Interviewer: Our starting design is a 65-residue minibinder against YceD, the large ribosomal RNA subunit accumulation protein from Legionellaceae.

Target: MFHIQEMVKYGQQTKTVTVSERLPHFITVPCTLEVSYWVEAIEDFYLIHLHVHGALQLQCQRCLDEFNYAYDNNTTIAICRDEERAEKLLEQYECIVSPSFQVDLDDLIIDELHLYAPQFHPEITDCRSEINQFLTEKNDSY

Starting design: NPIYRALLRVAEAIKKANVKELEIFLDATLAALKATPKKTKEQREIRIKLKMAVRLTRKQLREKQ

Computed backbone of the complex, before any changes:
């Protein structure tokens, strides 16, 4: 649990995060990620800047084969006191509402993987031909 | 005033939903996000709202589970 106000003082921090639960079902757990983050204060809210990278093992939801993916993503999230303030900021930022300005780093990473981890091979040509055979055999067998 | 009311209405609906409704909404919202391009300013604004809806839905799922 981070106190966002205190994190402003420390500048950029780097941490290894291992996540074993609460991930999308197509992501193999445990997964280990390198997370770099820093916080800045702006008016009555804060920005947290995240750089998350690491190797994921994913199950393609098209062909069901597993593949390795080099995850690498940068996000900026506004930490706001209430929904009314967040609504005004949505023209510029993704927002999290936390009246106490406390945020869980693991929750941020888990949410990010739900948003950005691929569900399929990036290239359809990487999918094995067995899914095509499956579709053909199902039609012919009946 | 209409702009901030849209997020409040979404947040209120999410708080009232049960776990099954939240899971359906999460999947639909993620699908909508993946279907939305990011080339125009309006598209990028829509994507921000969808990402916010995902974060709100996941927060509510954590609290109910």
């Amino acid at each position: 649990m981070f106190h966002i106000q205190e994190m402003v003082k420390y500048g950029q921090q780097t941490k290894t995060v291992t996540v074993s639960e609460r991930l999308p079902h197509f992501i193999t757990v445990p997964c280990t990620l390198e997370v770099s983050y820093w916080v800045e204060a702006i008016e009555d809210f804060y920005l947290i800047h995240l750089h998350v990278h690491g190797a994921l093992q994913l199950q393609c939801q098209r062909c069901l084969d597993e593949f390795n993916y080099a995850y690498d993503n940068n996000t900026t999230i506004a930490i706001c006191r209430d929904e009314e303030r967040a609504e005004k900021l949505l023209e510029q930022y993704e927002c999290i509402v936390s009246p106490s300005f406390q945020v869980d780093l693991d929750d941020l990473i888990i949410d990010e993987l739900h948003l950005y981890a691929p569900q399929f091979h990036p290239e359809i040509t990487d999918c094995r031909s067995e899914i095509n055979q499956f579709l053909t055999e199902k039609n012919d067998s009946y | 005033n209409p702009i901030y009311r849209a997020l409040l209405r979404v947040a209120e609906a999410i708080k009232k939903a049960n776990v099954k409704e939240l899971e359906i909404f999460l999947d639909a919202t993620l699908a909508a996000l993946k279907a939305t391009p990011k080339k125009t300013k309006e598209q990028r604004e829509i994507r921000i709202k969808l990402k916010m809806a995902v974060r709100l839905t996941r927060k509510q799922l954590r609290e109910k589970q």

How does it sit?

Designer: All structures and binding outcomes here are computed, not measured. The binder's third helix runs across the target from Leu90 and Glu94 to Leu115 and the acidic Asp107 and Asp111. Its first helix meets target Glu83 and Glu87, and its second reaches Leu115 and Gln119.

Interviewer: Each round compares a binder change with the working design, the best so far. What about Lys49 to Leu?

Designer: Lys49, in the third helix, has no steady target contact. The variant outperforms the start by a wide margin in silico and becomes the working design. Leucine rests against target Leu90, probably extending a hydrophobic patch that suits lysine poorly.

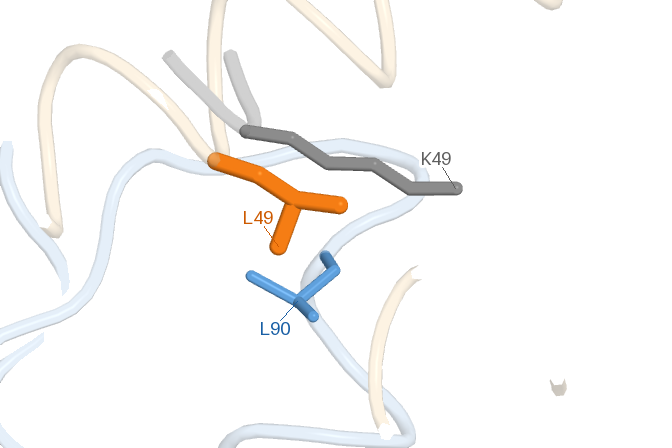
Lys49 to Leu near target Leu90, with the old side chain gray, the new one orange and target residues blue. Each close-up shows one of several predicted models, with close polar atoms joined by dashes; some don't hold up in repeat predictions, and the text doesn't count them.

Interviewer: And Met52 to Ile?

Designer: One turn along, Met52 touches target Leu90 and Cys95. Isoleucine greatly underperforms in silico. It trades Cys95 for Glu94 and the binder shifts, suggesting that a shorter, branched side chain cannot follow methionine's path.

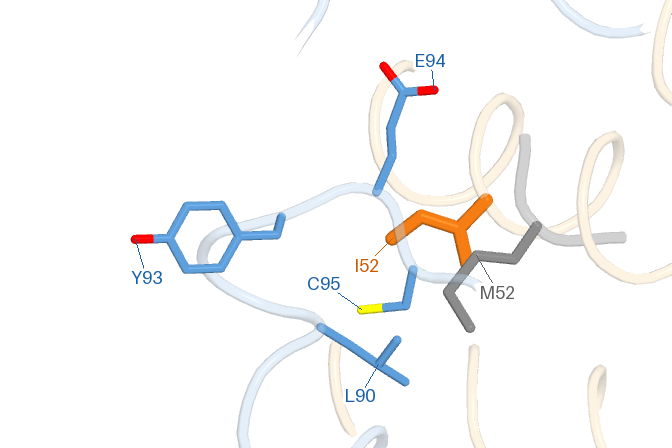
Met52 to Ile, with target Leu90, Glu94 and Cys95.

Interviewer: What does Leu30 to Arg do?

Designer: Leu30, in the second helix, lies against target Leu115. This change underperforms in silico. Arginine hydrogen-bonds to target Gln119 and the His114 backbone, which apparently fails to repay the lost hydrophobic contact.

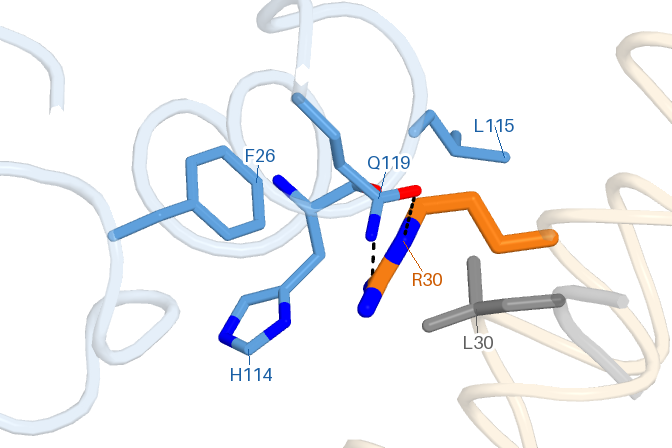
Leu30 to Arg, with target His114, Leu115 and Gln119.

Interviewer: How about Arg55 to Lys?

Designer: From the third helix, Arg55 contacts target Glu94, Ile96 and Asp111, forming a salt bridge with Glu94. In silico, lysine underperforms by a large margin. It keeps that bridge but loses the other two partners, so charge alone seems insufficient.

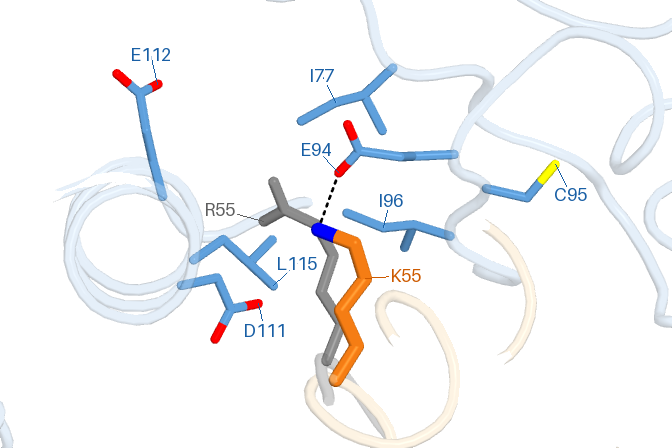
Arg55 to Lys, with target Glu94, Ile96 and Asp111.

Interviewer: And Arg55 to His?

Designer: This replaces the same arginine contacts, and it too greatly underperforms in silico. No reliable placement emerges, so its contacts are unknown. Histidine may be too short and too weakly charged to substitute.

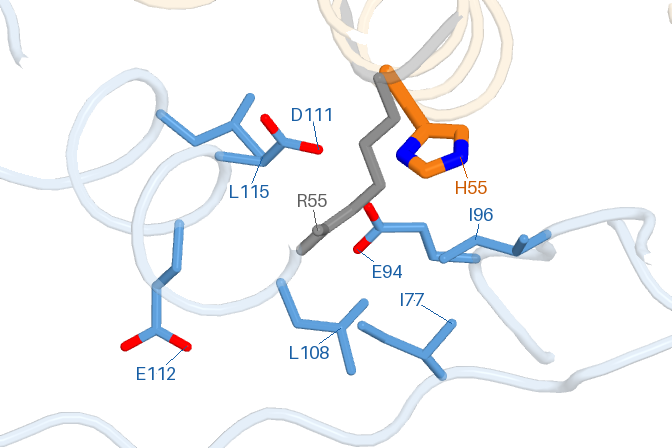
Arg55 to His laid onto the earlier design's pose, with target Glu94, Ile96 and Asp111.

Interviewer: What happens with Arg58 to Leu?

Designer: Arg58, a turn further on, makes a salt bridge to target Asp111 and a hydrogen bond to His114. Leucine outperforms it in silico and is carried forward. It still touches both residues, while binder Arg55 gains a salt bridge to Asp111. Perhaps the two arginines were competing for that carboxylate.

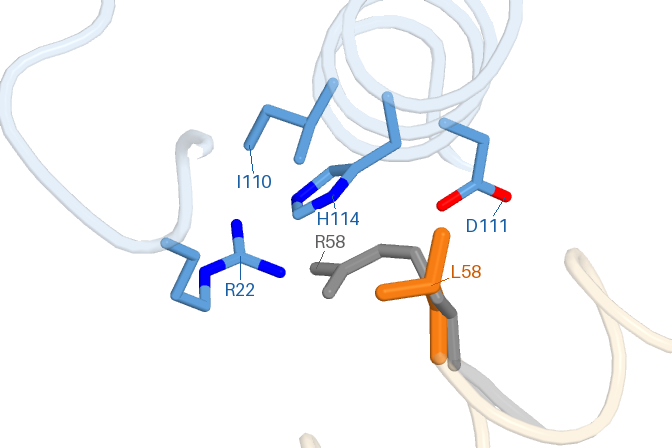
Arg58 to Leu, with target Asp111 and His114.

Interviewer: And Leu7 to Tyr?

Designer: In the working design, this first-helix leucine has no lasting target contact. Tyrosine outperforms it in silico and is kept. It only grazes target Glu83, though binder Tyr4 gains a hydrogen bond to that glutamate and binder Leu8 regains contact with it. The benefit may be indirect, through how the helix sits.

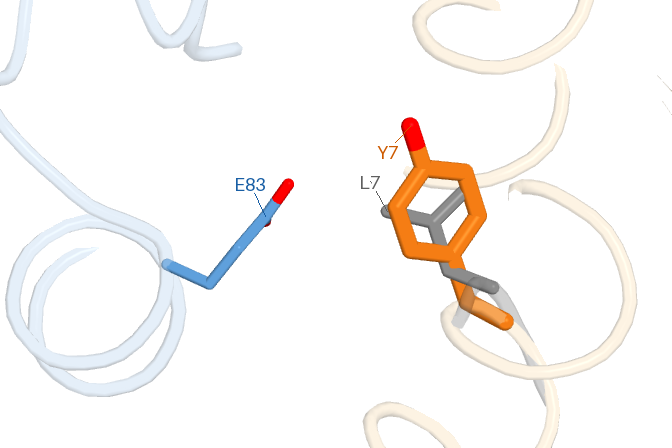
Leu7 to Tyr, with target Glu83.

Interviewer: What about Arg62 to Thr?

Designer: Near the third helix's end, Arg62 forms salt bridges with target Asp107 and Asp111 but sits against the like-charged target Arg22. The designs come out about level in silico, so arginine stays. Threonine hydrogen-bonds to Arg22, and relief from repulsion may offset the lost bridges.

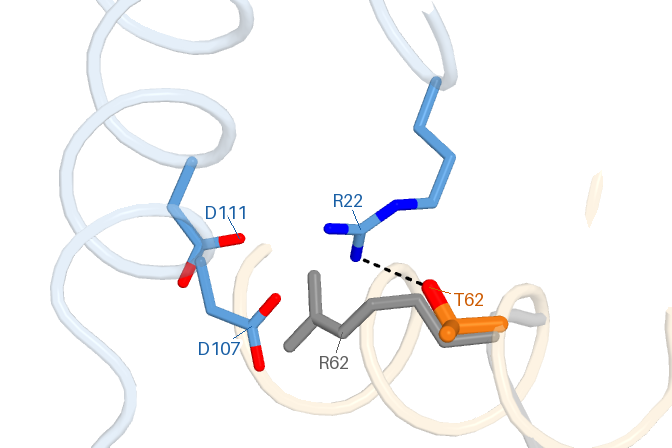
Arg62 to Thr, with target Arg22, Asp107 and Asp111.

Interviewer: How does Leu8 to Lys fare?

Designer: Leu8, in the first helix, leans on target Glu83. The change makes little difference in silico and is not kept. Lysine finds no steady partner, suggesting that this contact is dispensable.

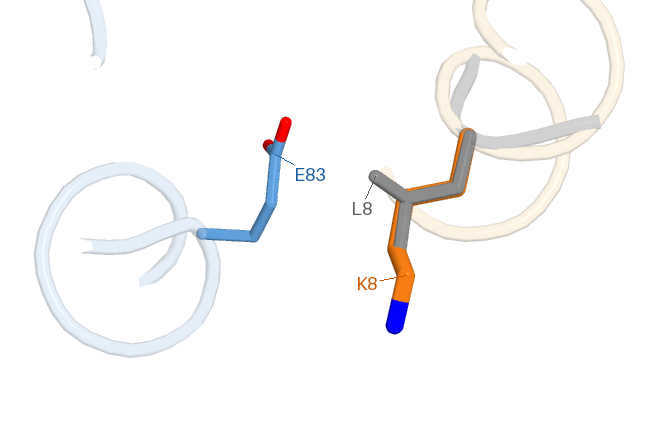
Leu8 to Lys, with target Glu83.

Interviewer: And Leu8 to Gly?

Designer: This removes the side chain touching target Glu83. The variant underperforms in silico, despite a backbone hydrogen bond to target Glu87. Since lysine is tolerated, glycine's tendency to loosen helices is a likelier cause than the missing contact.

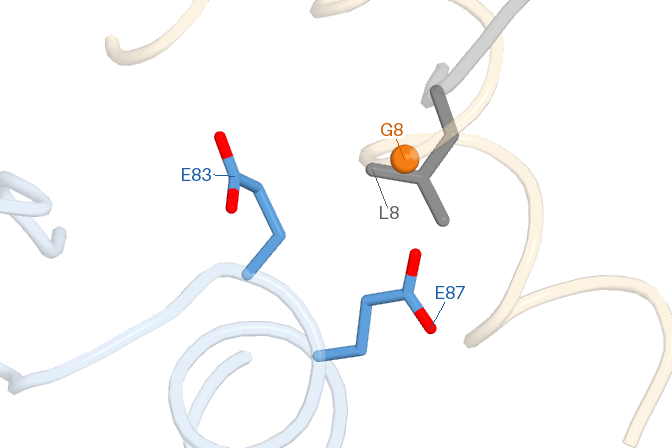
Leu8 to Gly, with target Glu83 and Glu87.

Interviewer: What comes of Ile48 to Lys?

Designer: Ile48, in the third helix, nestles against target Leu90, Tyr93 and Glu94. Lysine roughly matches it in silico, so isoleucine remains. The new side chain keeps those contacts and hydrogen-bonds to the backbone of target Leu90 and Glu91, perhaps just repaying the cost of drawing its charge out of water.

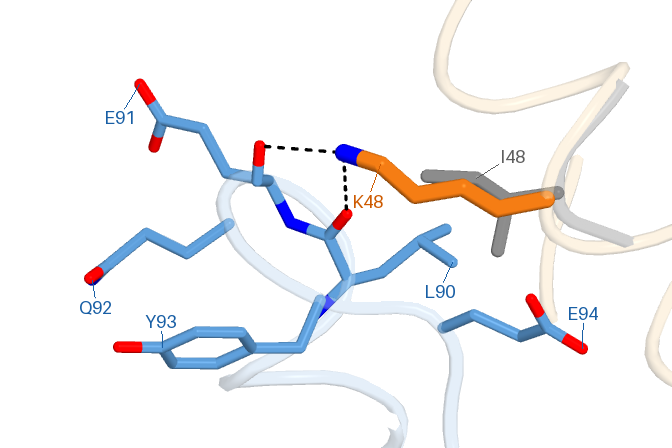
Ile48 to Lys, with target Leu90, Glu91, Tyr93 and Glu94.

Interviewer: And Arg62 to Val?

Designer: The arginine pairs with target Asp107 and Asp111 beside Arg22. Valine performs about equally in silico and is not adopted. It touches only Arg22, so lost attraction and lost repulsion may again cancel.

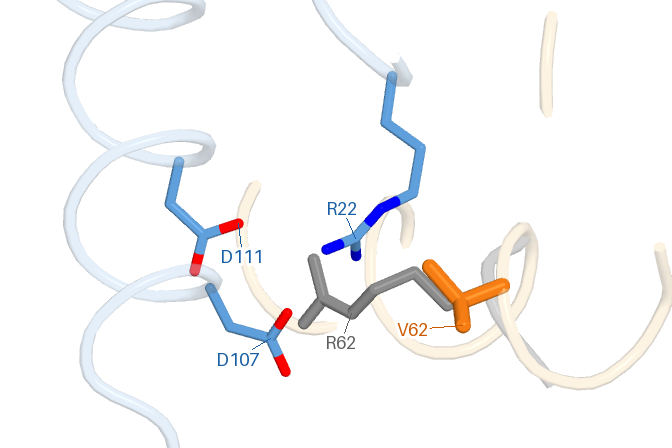
Arg62 to Val, with target Arg22, Asp107 and Asp111.

Interviewer: What about Arg62 to Lys?

Designer: Starting from those same contacts, the result is essentially unchanged in silico, and arginine stays. Lysine bridges to target Asp104 and Asp107 while remaining near Arg22, probably preserving a similar balance of charges.

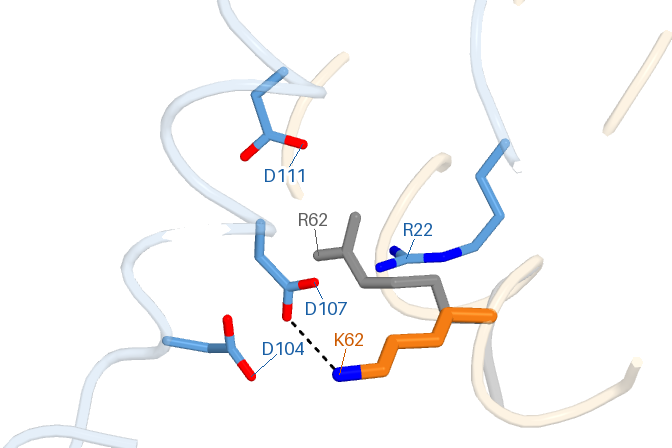
Arg62 to Lys, with target Arg22, Asp104, Asp107 and Asp111.

Interviewer: How does Leu33 to Tyr do?

Designer: Leu33, in the second helix, just brushes target Leu115. This round is a near tie in silico, leaving leucine in place. Tyrosine lies against target Leu115 and Tyr116, but binder Arg55 loses Leu115, so one contact may simply replace another.

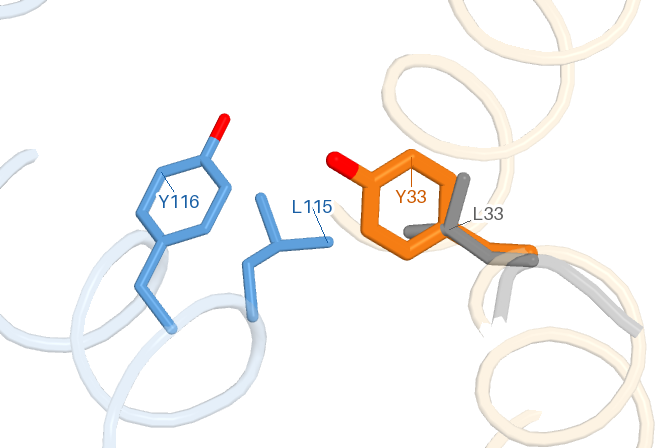
Leu33 to Tyr, with target Leu115 and Tyr116.

Interviewer: And Leu58 to Gln?

Designer: Leu58 rests on target Asp111 and His114. Glutamine holds about even in silico, so leucine is retained. Glutamine touches and hydrogen-bonds to both residues. Since a polar side chain serves as well, the earlier gain here probably owes more to removing arginine than to adding hydrophobicity.

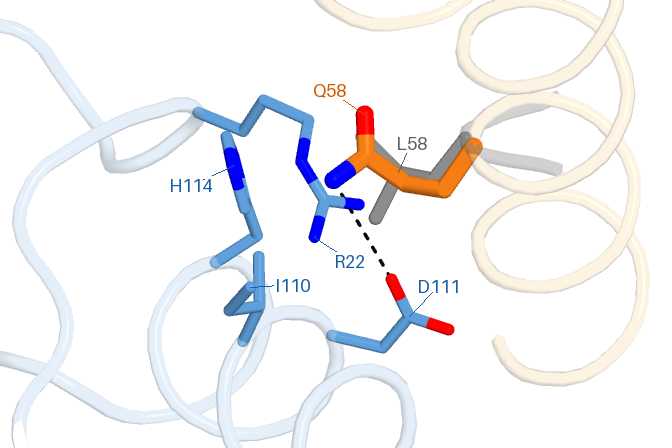
Leu58 to Gln, with target Asp111 and His114.

Interviewer: What does Glu45 to Met do?

Designer: Early in the third helix, Glu45 touches target Leu90 and sits near the like-charged Glu91. There is no clear difference in silico, and glutamate stays. Methionine contacts both without the repulsion; the contacts do not explain why that brings no gain.

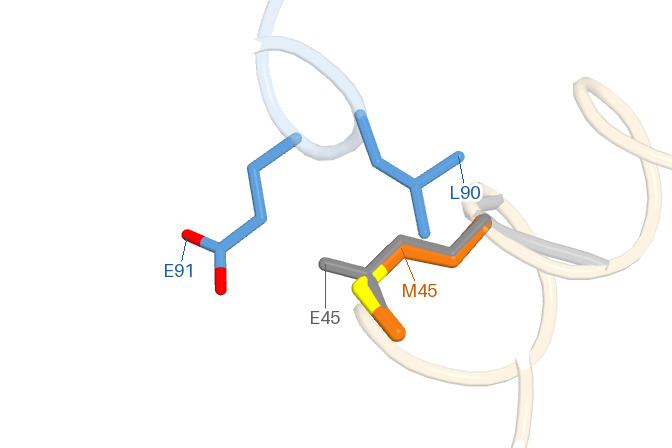
Glu45 to Met, with target Leu90 and Glu91.

Interviewer: And Arg55 to Ile?

Designer: Arg55 now spans target Ile77, Ile96, Asp111 and Leu115, along with its salt-bridge partner Glu94. Isoleucine underperforms in silico and is set aside. It keeps only Asp111 and Leu115. Together with lysine and histidine, this suggests that the site favors arginine's combination of reach and charge.

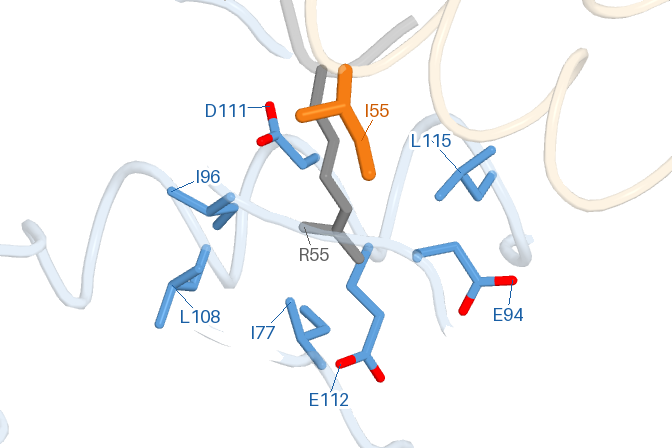
Arg55 to Ile, with target Ile77, Glu94, Ile96, Asp111 and Leu115.

Interviewer: Which design ranks best overall?

Designer: The one carrying Lys49 to Leu, Arg58 to Leu and Leu7 to Tyr. It far outperforms the start in silico, and its interface is confidently predicted.

Final design: NPIYRAYLRVAEAIKKANVKELEIFLDATLAALKATPKKTKEQREIRILLKMAVRLTLKQLREKQ

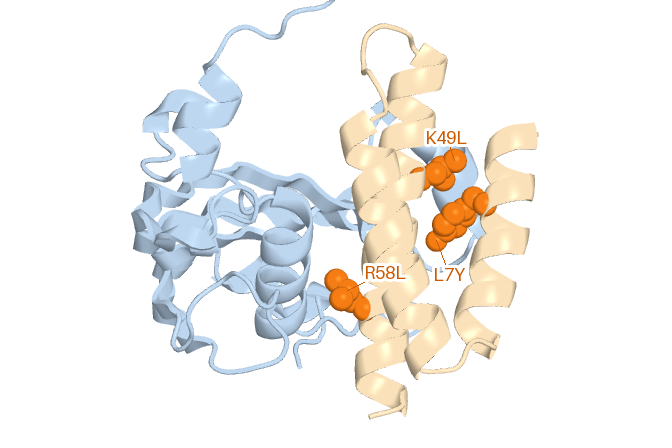
The whole final complex, with the target pale blue, the binder pale orange and side chains that differ from the start as orange spheres.

Interviewer: What does this target want from a binder?

Designer: The predictions favor hydrophobic side chains on two target patches: binder Leu49 against Leu90 with the flexible Met52 against nearby Cys95, and binder Leu30 against Leu115. Between them, they favor arginine at binder position 55, pairing with target Glu94 while reaching across its neighbors.

At binder position 58 they prefer an uncharged residue, leucine or glutamine, even though arginine makes a salt bridge there. In the first helix they favor tyrosine at 7 and a helix-friendly residue at 8. Binder positions 33, 45, 48 and 62 tolerate the alternatives tried, and extra hydrogen bonds or contacts there bring no predicted gain.

The changes to avoid, by these predictions, are isoleucine at 52, arginine at 30, glycine at 8, and lysine, histidine or isoleucine in place of Arg55.